Side-chain replacements in a nanobody against the toxin RelE

The binder covers a surface of RelE, a toxin from Mycobacteriales, made of helices, a neighboring strand and the loops around them. All structures and binding outcomes here come from computation, and none has been measured.

Target sequence: MTTKDRPYHVDVAGSARRDLRRPSGKIAMAIIEFITGPLAENPQRLSKVLRGELAAYRSARRGDYRVLFRIDDDKHAIVIVAIDHRAQIYRPR

Starting nanobody: QVQLVESGGGLVQAGGSLRLSCAASGFTISNGAMYWYRQAPGKEREWVAAIYSFIDLTEYADSVKGRFTISRDNAKNTVYLQMNSLKPEDTAVYYCYVSYGRRYWGQGTQVTVSA

Co-folded model of the target and the binder:
Amino acid sequence: MTTKDRPYHVDVAGSARRDLRRPSGKIAMAIIEFITGPLAENPQRLSKVLRGELAAYRSARRGDYRVLFRIDDDKHAIVIVAIDHRAQIYRPR
Amino acid sequence: QVQLVESGGGLVQAGGSLRLSCAASGFTISNGAMYWYRQAPGKEREWVAAIYSFIDLTEYADSVKGRFTISRDNAKNTVYLQMNSLKPEDTAVYYCYVSYGRRYWGQGTQVTVSA
């Protein structure tokens, strides 16, 4: 087994934990499966680097969801800092 | 590399209880998400419960809420499903499952609930 097949560990910041508790259980599960599965497997391929002051962060999109995170290569981890679901207009980030 | 081994299934009368175990290797449960699914003969696999250890959250299918409890023991790297007030409709092969890059399934453990 090579390290290429090892997904990144997932750390979730407090703000993102709060974001994950807002949607329905089914929606939260879909977001979490995306994070732990494809995103953790290849976070660089599935995301874009942000500009400016946020250049340390990346954004990944799955349907109507955006996941803001950073990569910690030393720890082989992704750190999820925010989750945005556009269908929840009444709760802007 | 990731391996999941279920145990604890068996035959039980309606109203009874069982505790299923899922021992994991190649995956640290304290930093992940683990799931229980079940499959009755001739039916598709259906989700039963989830434990998202990295955010301290559990979720349940409506059909098992209040009767089933998912939990973990990090020292044993094991997830449990406590099943109470069992019904004949709960009869199925129960699988643990993890999505960690790829999808991994255990081999399953049979639960049979007699009337």

Numbering is sequential along each chain and follows no antibody scheme. Replaced residues belong to the binder, and the residues they touch belong to the target. At the start, the binder's CDR1 loop meets target M29, CDR2 lies against V12, R17, I32 and T36, and CDR3 reaches P7 and T36. Each trial modifies, and is compared with, the best design so far, called the reference.

Trial 1. The replacements are Y to H at position 35 (CDR1) and Y to S at position 52 (CDR2), where the tyrosines rest on target M29 and I32, respectively. The predicted effect on binding is neutral. H35 hydrogen-bonds to E33, S52 touches M29, and neighboring contacts rearrange, so gains may offset losses. The reference stays.

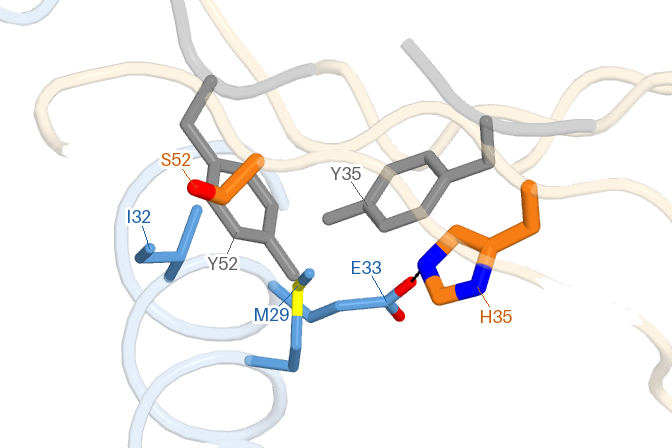
Y to H at 35 and Y to S at 52 near M29, I32 and E33, with old side chains gray, new ones orange and target residues blue. Here and below, any dashes link polar atoms that lie close in one sampled model; a bond that most other predictions lack is treated as absent in the text.

Trial 2. S to V at position 99 (CDR3) replaces a serine that makes a backbone hydrogen bond with target T36. Predicted binding improves. V99 packs against E33 and T36, and its branched, nonpolar side chain probably fills the space beside the helix better. This design becomes the reference.

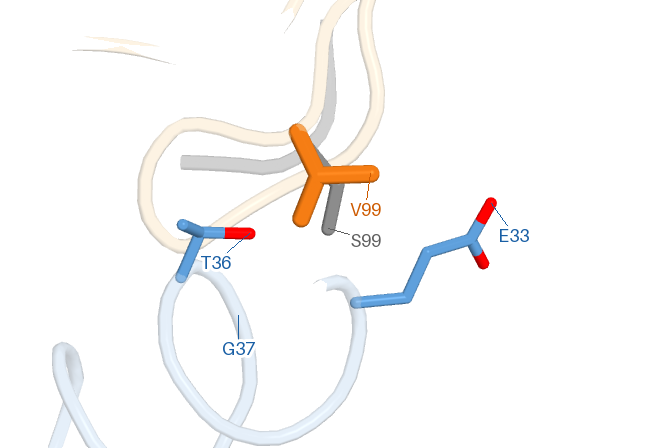
S to V at 99, with target E33, T36 and G37.

Trial 3. F to L at position 54 (CDR2) replaces a ring lying on target V10, V12 and I32, at a position with a backbone hydrogen bond to R17. The change leaves computed affinity about the same. L54 keeps both valines, and binder D56 gains a salt bridge to R17. Leucine seems hydrophobic enough for this patch, but F54 is retained.

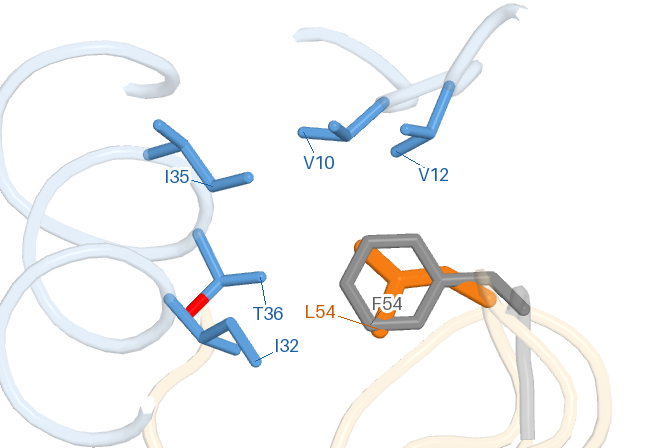
F to L at 54, with target V10, V12, I32, I35 and T36.

Trial 4. CDR2 receives Y to M at position 52 and L to R at position 57. Y52 lies on target M29 and I32, while L57 only grazes R21. With this pair, engagement is expected to be enhanced. M52 keeps both contacts, R57 hydrogen-bonds to the backbone of L20 and P23, and binder D56 pairs with R17. Flexible methionine may fit the helix better, and arginine may cap exposed carbonyls, but their contributions cannot be separated. Both enter the reference.

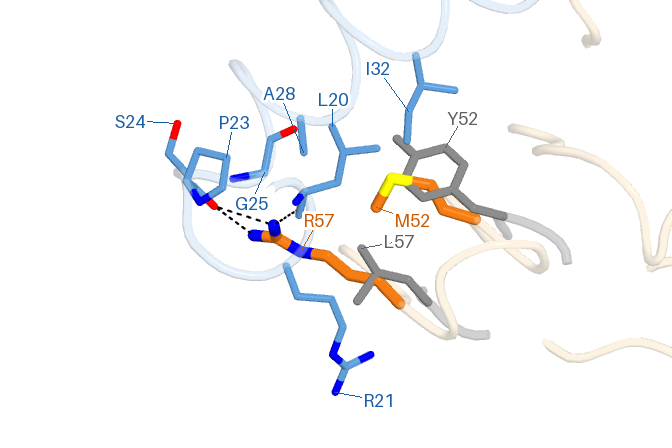
Y to M at 52 and L to R at 57, with target L20, R21, P23, S24, G25, A28 and I32.

Trial 5. The replacements are I to Y at position 55 and D to Q at position 56, in CDR2. I55 packs against target R17, L20 and I32, D56 forms a salt bridge with R17, and both have backbone hydrogen bonds to R21. The computed call is strongly unfavorable. Y55 touches only R17 and R21, and Q56 makes no lasting contact. The ring may be too large for isoleucine's niche, though either replacement could be responsible. Neither is kept.

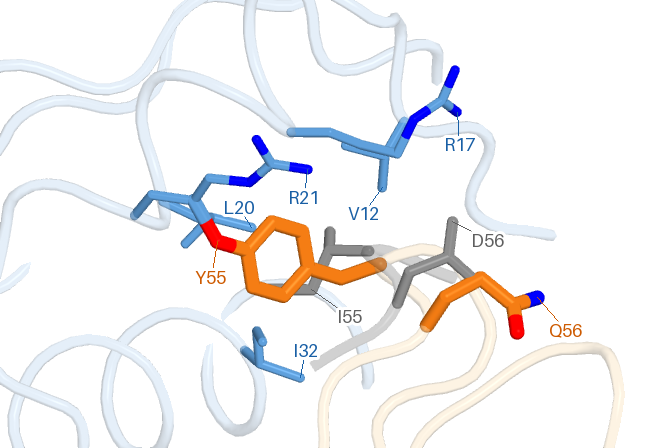
I to Y at 55 and D to Q at 56, with target V12, R17, L20, R21 and I32.

Trial 6. E to D at position 59 (CDR2) comes with G to R at position 101 (CDR3). E59 touches target G25, and G101 shares a backbone hydrogen bond with T36. Modelled binding suffers greatly. Both contacts survive and R101 adds hydrogen bonds to P7 and H9, but binder N31 leaves H9, Y100 leaves P7 and D56 loses its salt bridge. The arginine may crowd out its neighbors, although it is not tested alone. The reference stands.

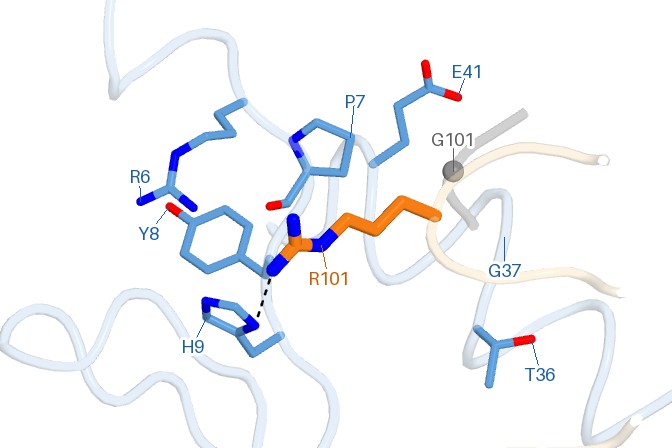
G to R at 101, with target R6, P7, Y8, H9, T36, G37 and E41.

Trial 7. D to Y at position 56 is paired with Y to E at position 100 (CDR3). D56 bonds to target R17 and R21, and Y100 rests on P7. Together they hardly alter predicted affinity. Y56 packs on R17 and keeps the backbone bond to R21, while E100 only brushes P7 and T36. Neither the salt bridge nor the ring at 100 appears essential. The pair is set aside.

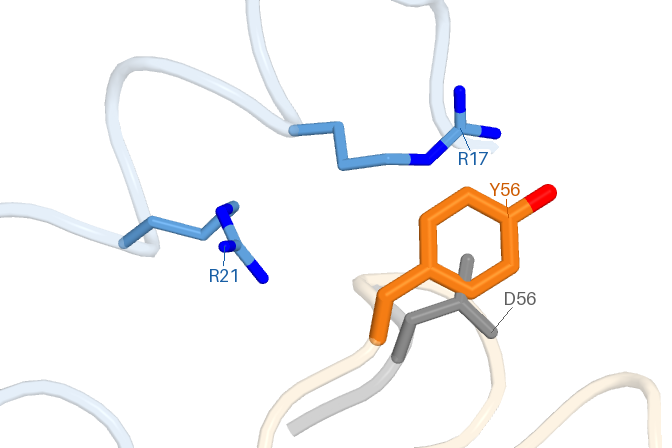
D to Y at 56, with target R17 and R21.

Trial 8. CDR3 receives G to I at position 101 and R to N at position 102. G101 bonds to the backbone of target T36, and R102 lightly touches E41. Engagement is expected to be severely impaired. I101 keeps the bond and reaches P7, A40 and E41, while N102 makes no stable contact. Branched isoleucine may strain a loop shape that glycine allows, and losing the charge near E41 may also matter. Both are dropped.

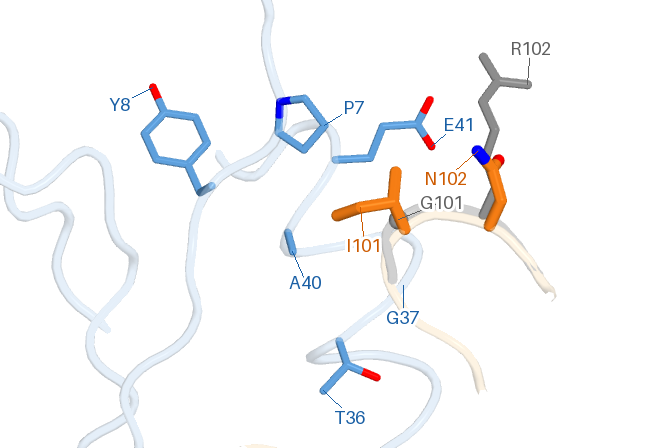
G to I at 101 and R to N at 102, with target P7, Y8, T36, G37, A40 and E41.

Trial 9. The replacements are F to Y at position 54 and I to E at position 55. F54 covers target V10, V12, I32 and T36, and I55 covers R17, L20 and I32. The prediction for binding is strongly unfavorable. The variant cannot be placed reliably on the target, so its contacts are unknown. Burying a hydroxyl and a charge in this largely hydrophobic patch is a plausible cost. The reference is unchanged.

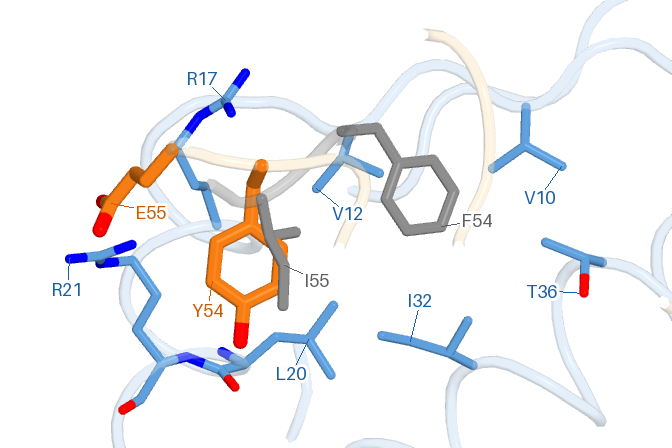
F to Y at 54 and I to E at 55, laid onto the earlier design's pose, with target V10, V12, R17, L20, R21, I32 and T36.

Trial 10. M to L at position 52 accompanies F to L at position 54. M52 lies on target M29 and I32, beside the patch under F54. Computed binding is essentially unaffected. L52 touches A28 and M29, and L54 holds V10, V12 and I32 but not T36. Preserving nonpolar character seems sufficient here. Neither is carried forward.

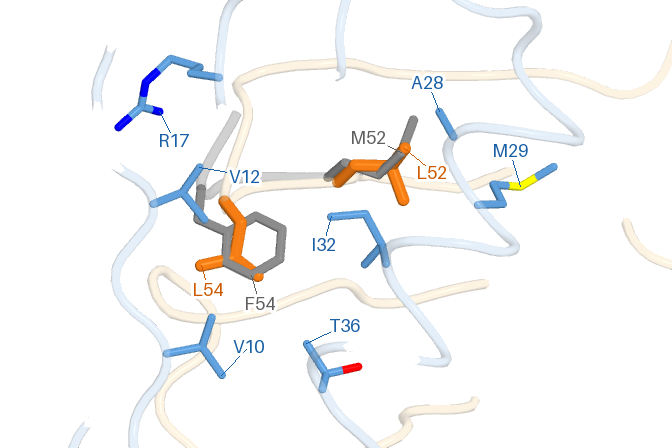
M to L at 52 and F to L at 54, with target V10, V12, R17, A28, M29, I32 and T36.

Trial 11. F to L at position 54 now comes with R to L at position 57. F54 sits on the patch around target V12, and R57 bonds to the backbone of L20 and P23. The changes leave modelled affinity roughly level. L54 keeps most of the packing, while L57 merely skims R21 and A28. The arginine's hydrogen bonds therefore look dispensable, at least alongside L54. The reference stays.

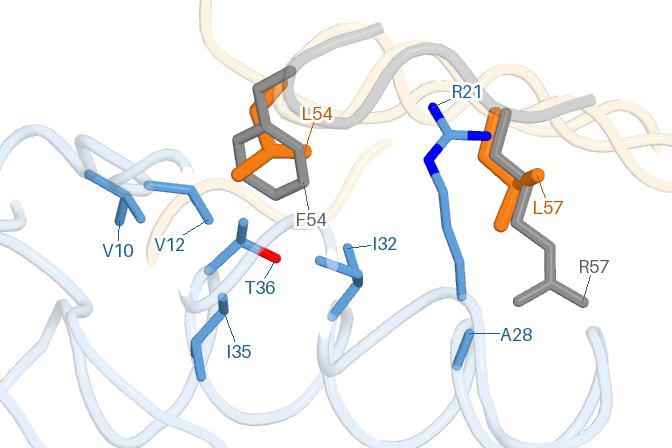
F to L at 54 and R to L at 57, with target V10, V12, R21, A28, I32, I35 and T36.

Trial 12. R to Y at position 57 alone replaces the arginine that lies along target R21 and bonds to L20 and P23. Engagement is predicted to be greatly impaired. Y57 only grazes G25, and binder D56 loses its salt bridge. Similar losses were tolerated in trials 7 and 11, so a poor fit of the rigid ring is the likelier cause. R57 remains.

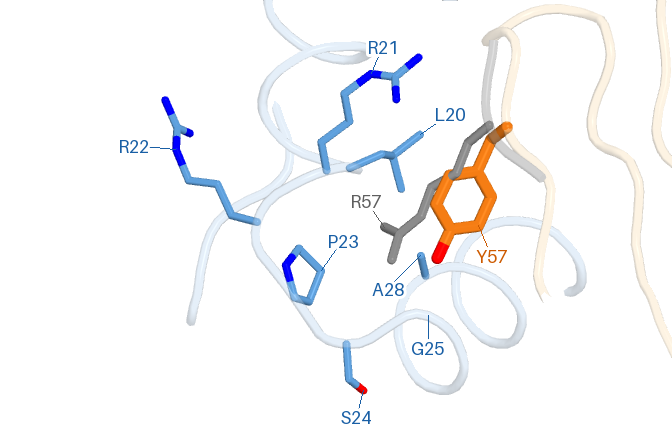
R to Y at 57, with target L20, R21, R22, P23, S24, G25 and A28.

Trial 13. Y to H at position 97 (CDR3) replaces a tyrosine that packs against and hydrogen-bonds to target E33. The computed call is neutral. H97 makes no persistent contact, but binder R103 forms a salt bridge with E33, which may compensate. Y97 is retained.

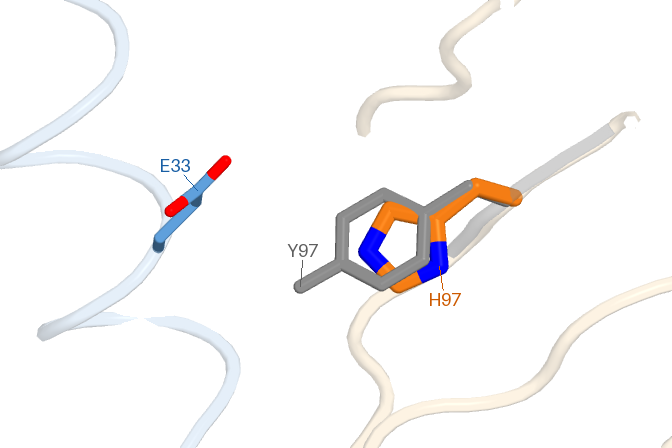
Y to H at 97, with target E33.

Trial 14. G to Q at position 101 alone replaces the glycine bonded to the backbone of target T36. Predicted binding suffers. Q101 keeps that bond, touches P7 and hydrogen-bonds to the backbone of Y8, but binder N31 leaves H9, F54 leaves T36 and I55 leaves I32. A side chain here seems to shift the wider interface, in line with trials 6 and 8. G101 stays.

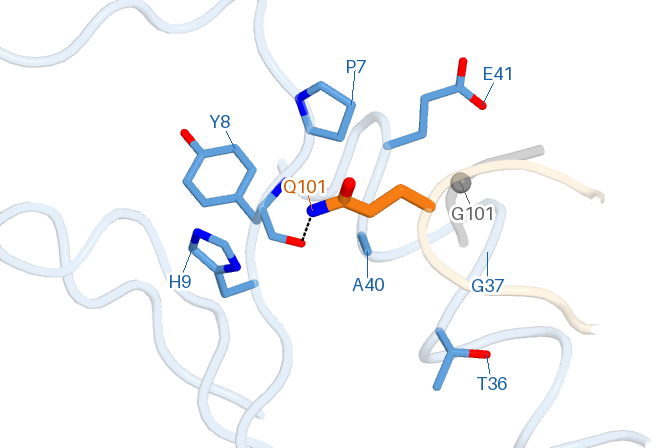
G to Q at 101, with target P7, Y8, H9, T36, G37, A40 and E41.

Trial 15. I to Y at position 55 is combined with R to H at position 102. I55 sits against target R17, L20 and I32, and R102 is just within reach of E41. The pair sharply decreases computed affinity. H102 hydrogen-bonds to E41 and Y55 to the backbone of L20, but Y55 misses R17 and I32, and binder D56 and R57 lose polar contacts. Together with trial 5, this suggests that tyrosine displaces CDR2, without isolating it. Neither is adopted.

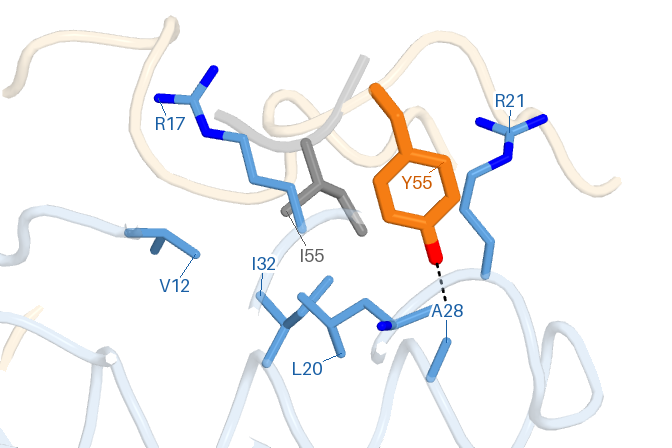
I to Y at 55, with target V12, R17, L20, R21, A28 and I32.

Trial 16. CDR1 receives N to Q at position 31 and A to Q at position 33. N31 rests on target H9, and A33 scarcely reaches I32. With these, engagement is expected to be enhanced. Q31 packs on H9 and V10 and hydrogen-bonds to H9 and the V10 backbone, while Q33 packs on I32 and E33. Binder Y35 gains a hydrogen bond to E33, although D56 loses its bonds to R17 and R21. The longer side chains probably span gaps that the short ones left open. Both enter the reference.

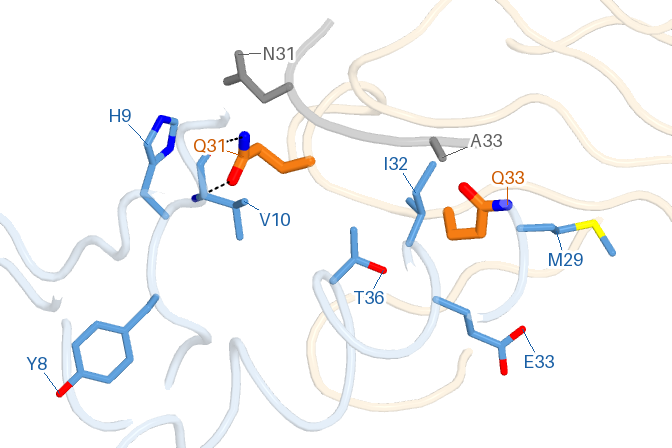
N to Q at 31 and A to Q at 33, with target Y8, H9, V10, M29, I32, E33 and T36.

Trial 17. S to I at position 53 (CDR2) replaces a serine in marginal contact with target I32 and T36. The modelled effect on binding is unfavorable. I53 finds no steady partner, and binder Q31 loses its packing on H9 and its hold on V10. The added bulk may push CDR1 off the strand. S53 stays.

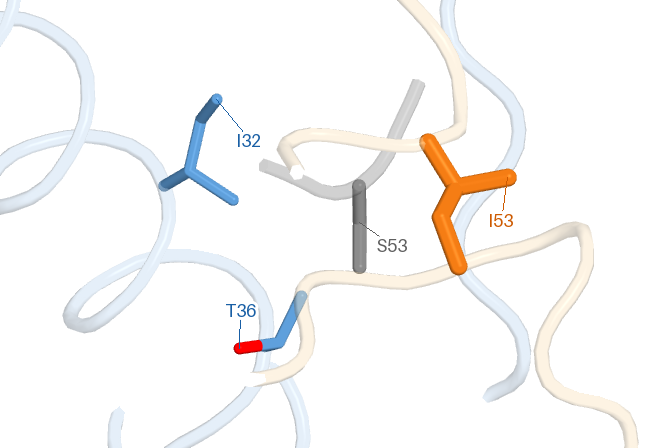
S to I at 53, with target I32 and T36.

Trial 18. S to I at position 53 is joined by Y to W at position 100. S53 brushes target I32 and T36, and Y100 lies on P7. Predicted binding suffers heavily. I53 again has no stable contact, W100 only skims P7 and T36, and binder Q31 and Q33 lose V10 and E33, respectively. The drop exceeds that with I53 alone, so the larger ring probably adds a cost. Both are discarded.

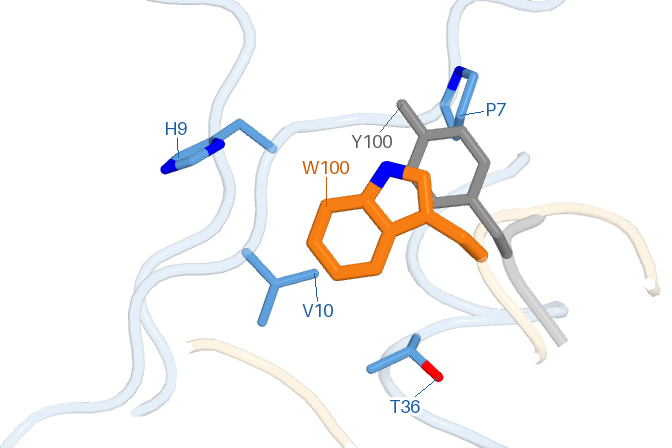
Y to W at 100, with target P7, H9, V10 and T36.

Trial 19. The replacements are Q to N at position 31 and V to T at position 99. Q31 holds target H9 and V10, while V99 packs on E33 and makes a backbone hydrogen bond with T36. The changes decrease computed affinity. N31 keeps only a hydrogen bond to H9, and T99 still touches E33 and bonds to T36. Shorter reach at 31 or added polarity at 99 could explain the loss. The reference stands.

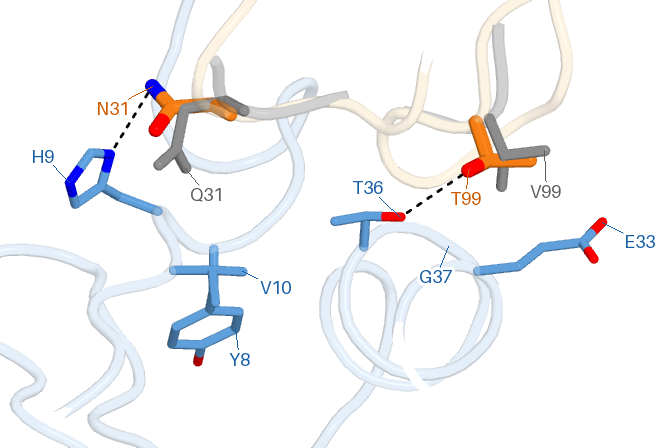
Q to N at 31 and V to T at 99, with target Y8, H9, V10, E33, T36 and G37.

The best design overall is that of trial 16, carrying Q31, Q33, M52, R57 and V99. It is predicted to bind far better than the start, with a confidently modelled interface.

Final nanobody: QVQLVESGGGLVQAGGSLRLSCAASGFTISQGQMYWYRQAPGKEREWVAAIMSFIDRTEYADSVKGRFTISRDNAKNTVYLQMNSLKPEDTAVYYCYVVYGRRYWGQGTQVTVSA

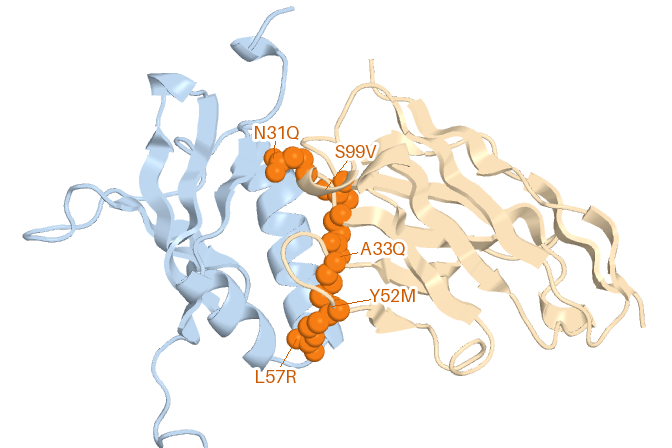
The whole final complex, with the target pale blue, the binder pale orange and side chains that differ from the start as orange spheres.

For this target, the predictions favor a hydrophobic center in CDR2: methionine or leucine at binder position 52 against target M29, phenylalanine or leucine at 54 over V10, V12 and I32, and isoleucine at 55 against L20 and I32. Around it they favor valine at 99 beside E33 and T36, and the glutamine pair at 31 and 33, reaching the strand and the helix. Arginine at 57 bonds to the target backbone, though leucine is tolerated. Position 53 does best as a small serine, and 101 as glycine, its backbone bonded to T36.

The predictions argue against tyrosine at 57, isoleucine at 53 and large side chains at 101. On evidence from paired replacements only, they also disfavor tyrosine at 55, polar groups in the 54 and 55 patch, and tryptophan at 100. The salt bridge to target R17 appears optional, and new contacts seem to help little when they dislodge the neighboring loops.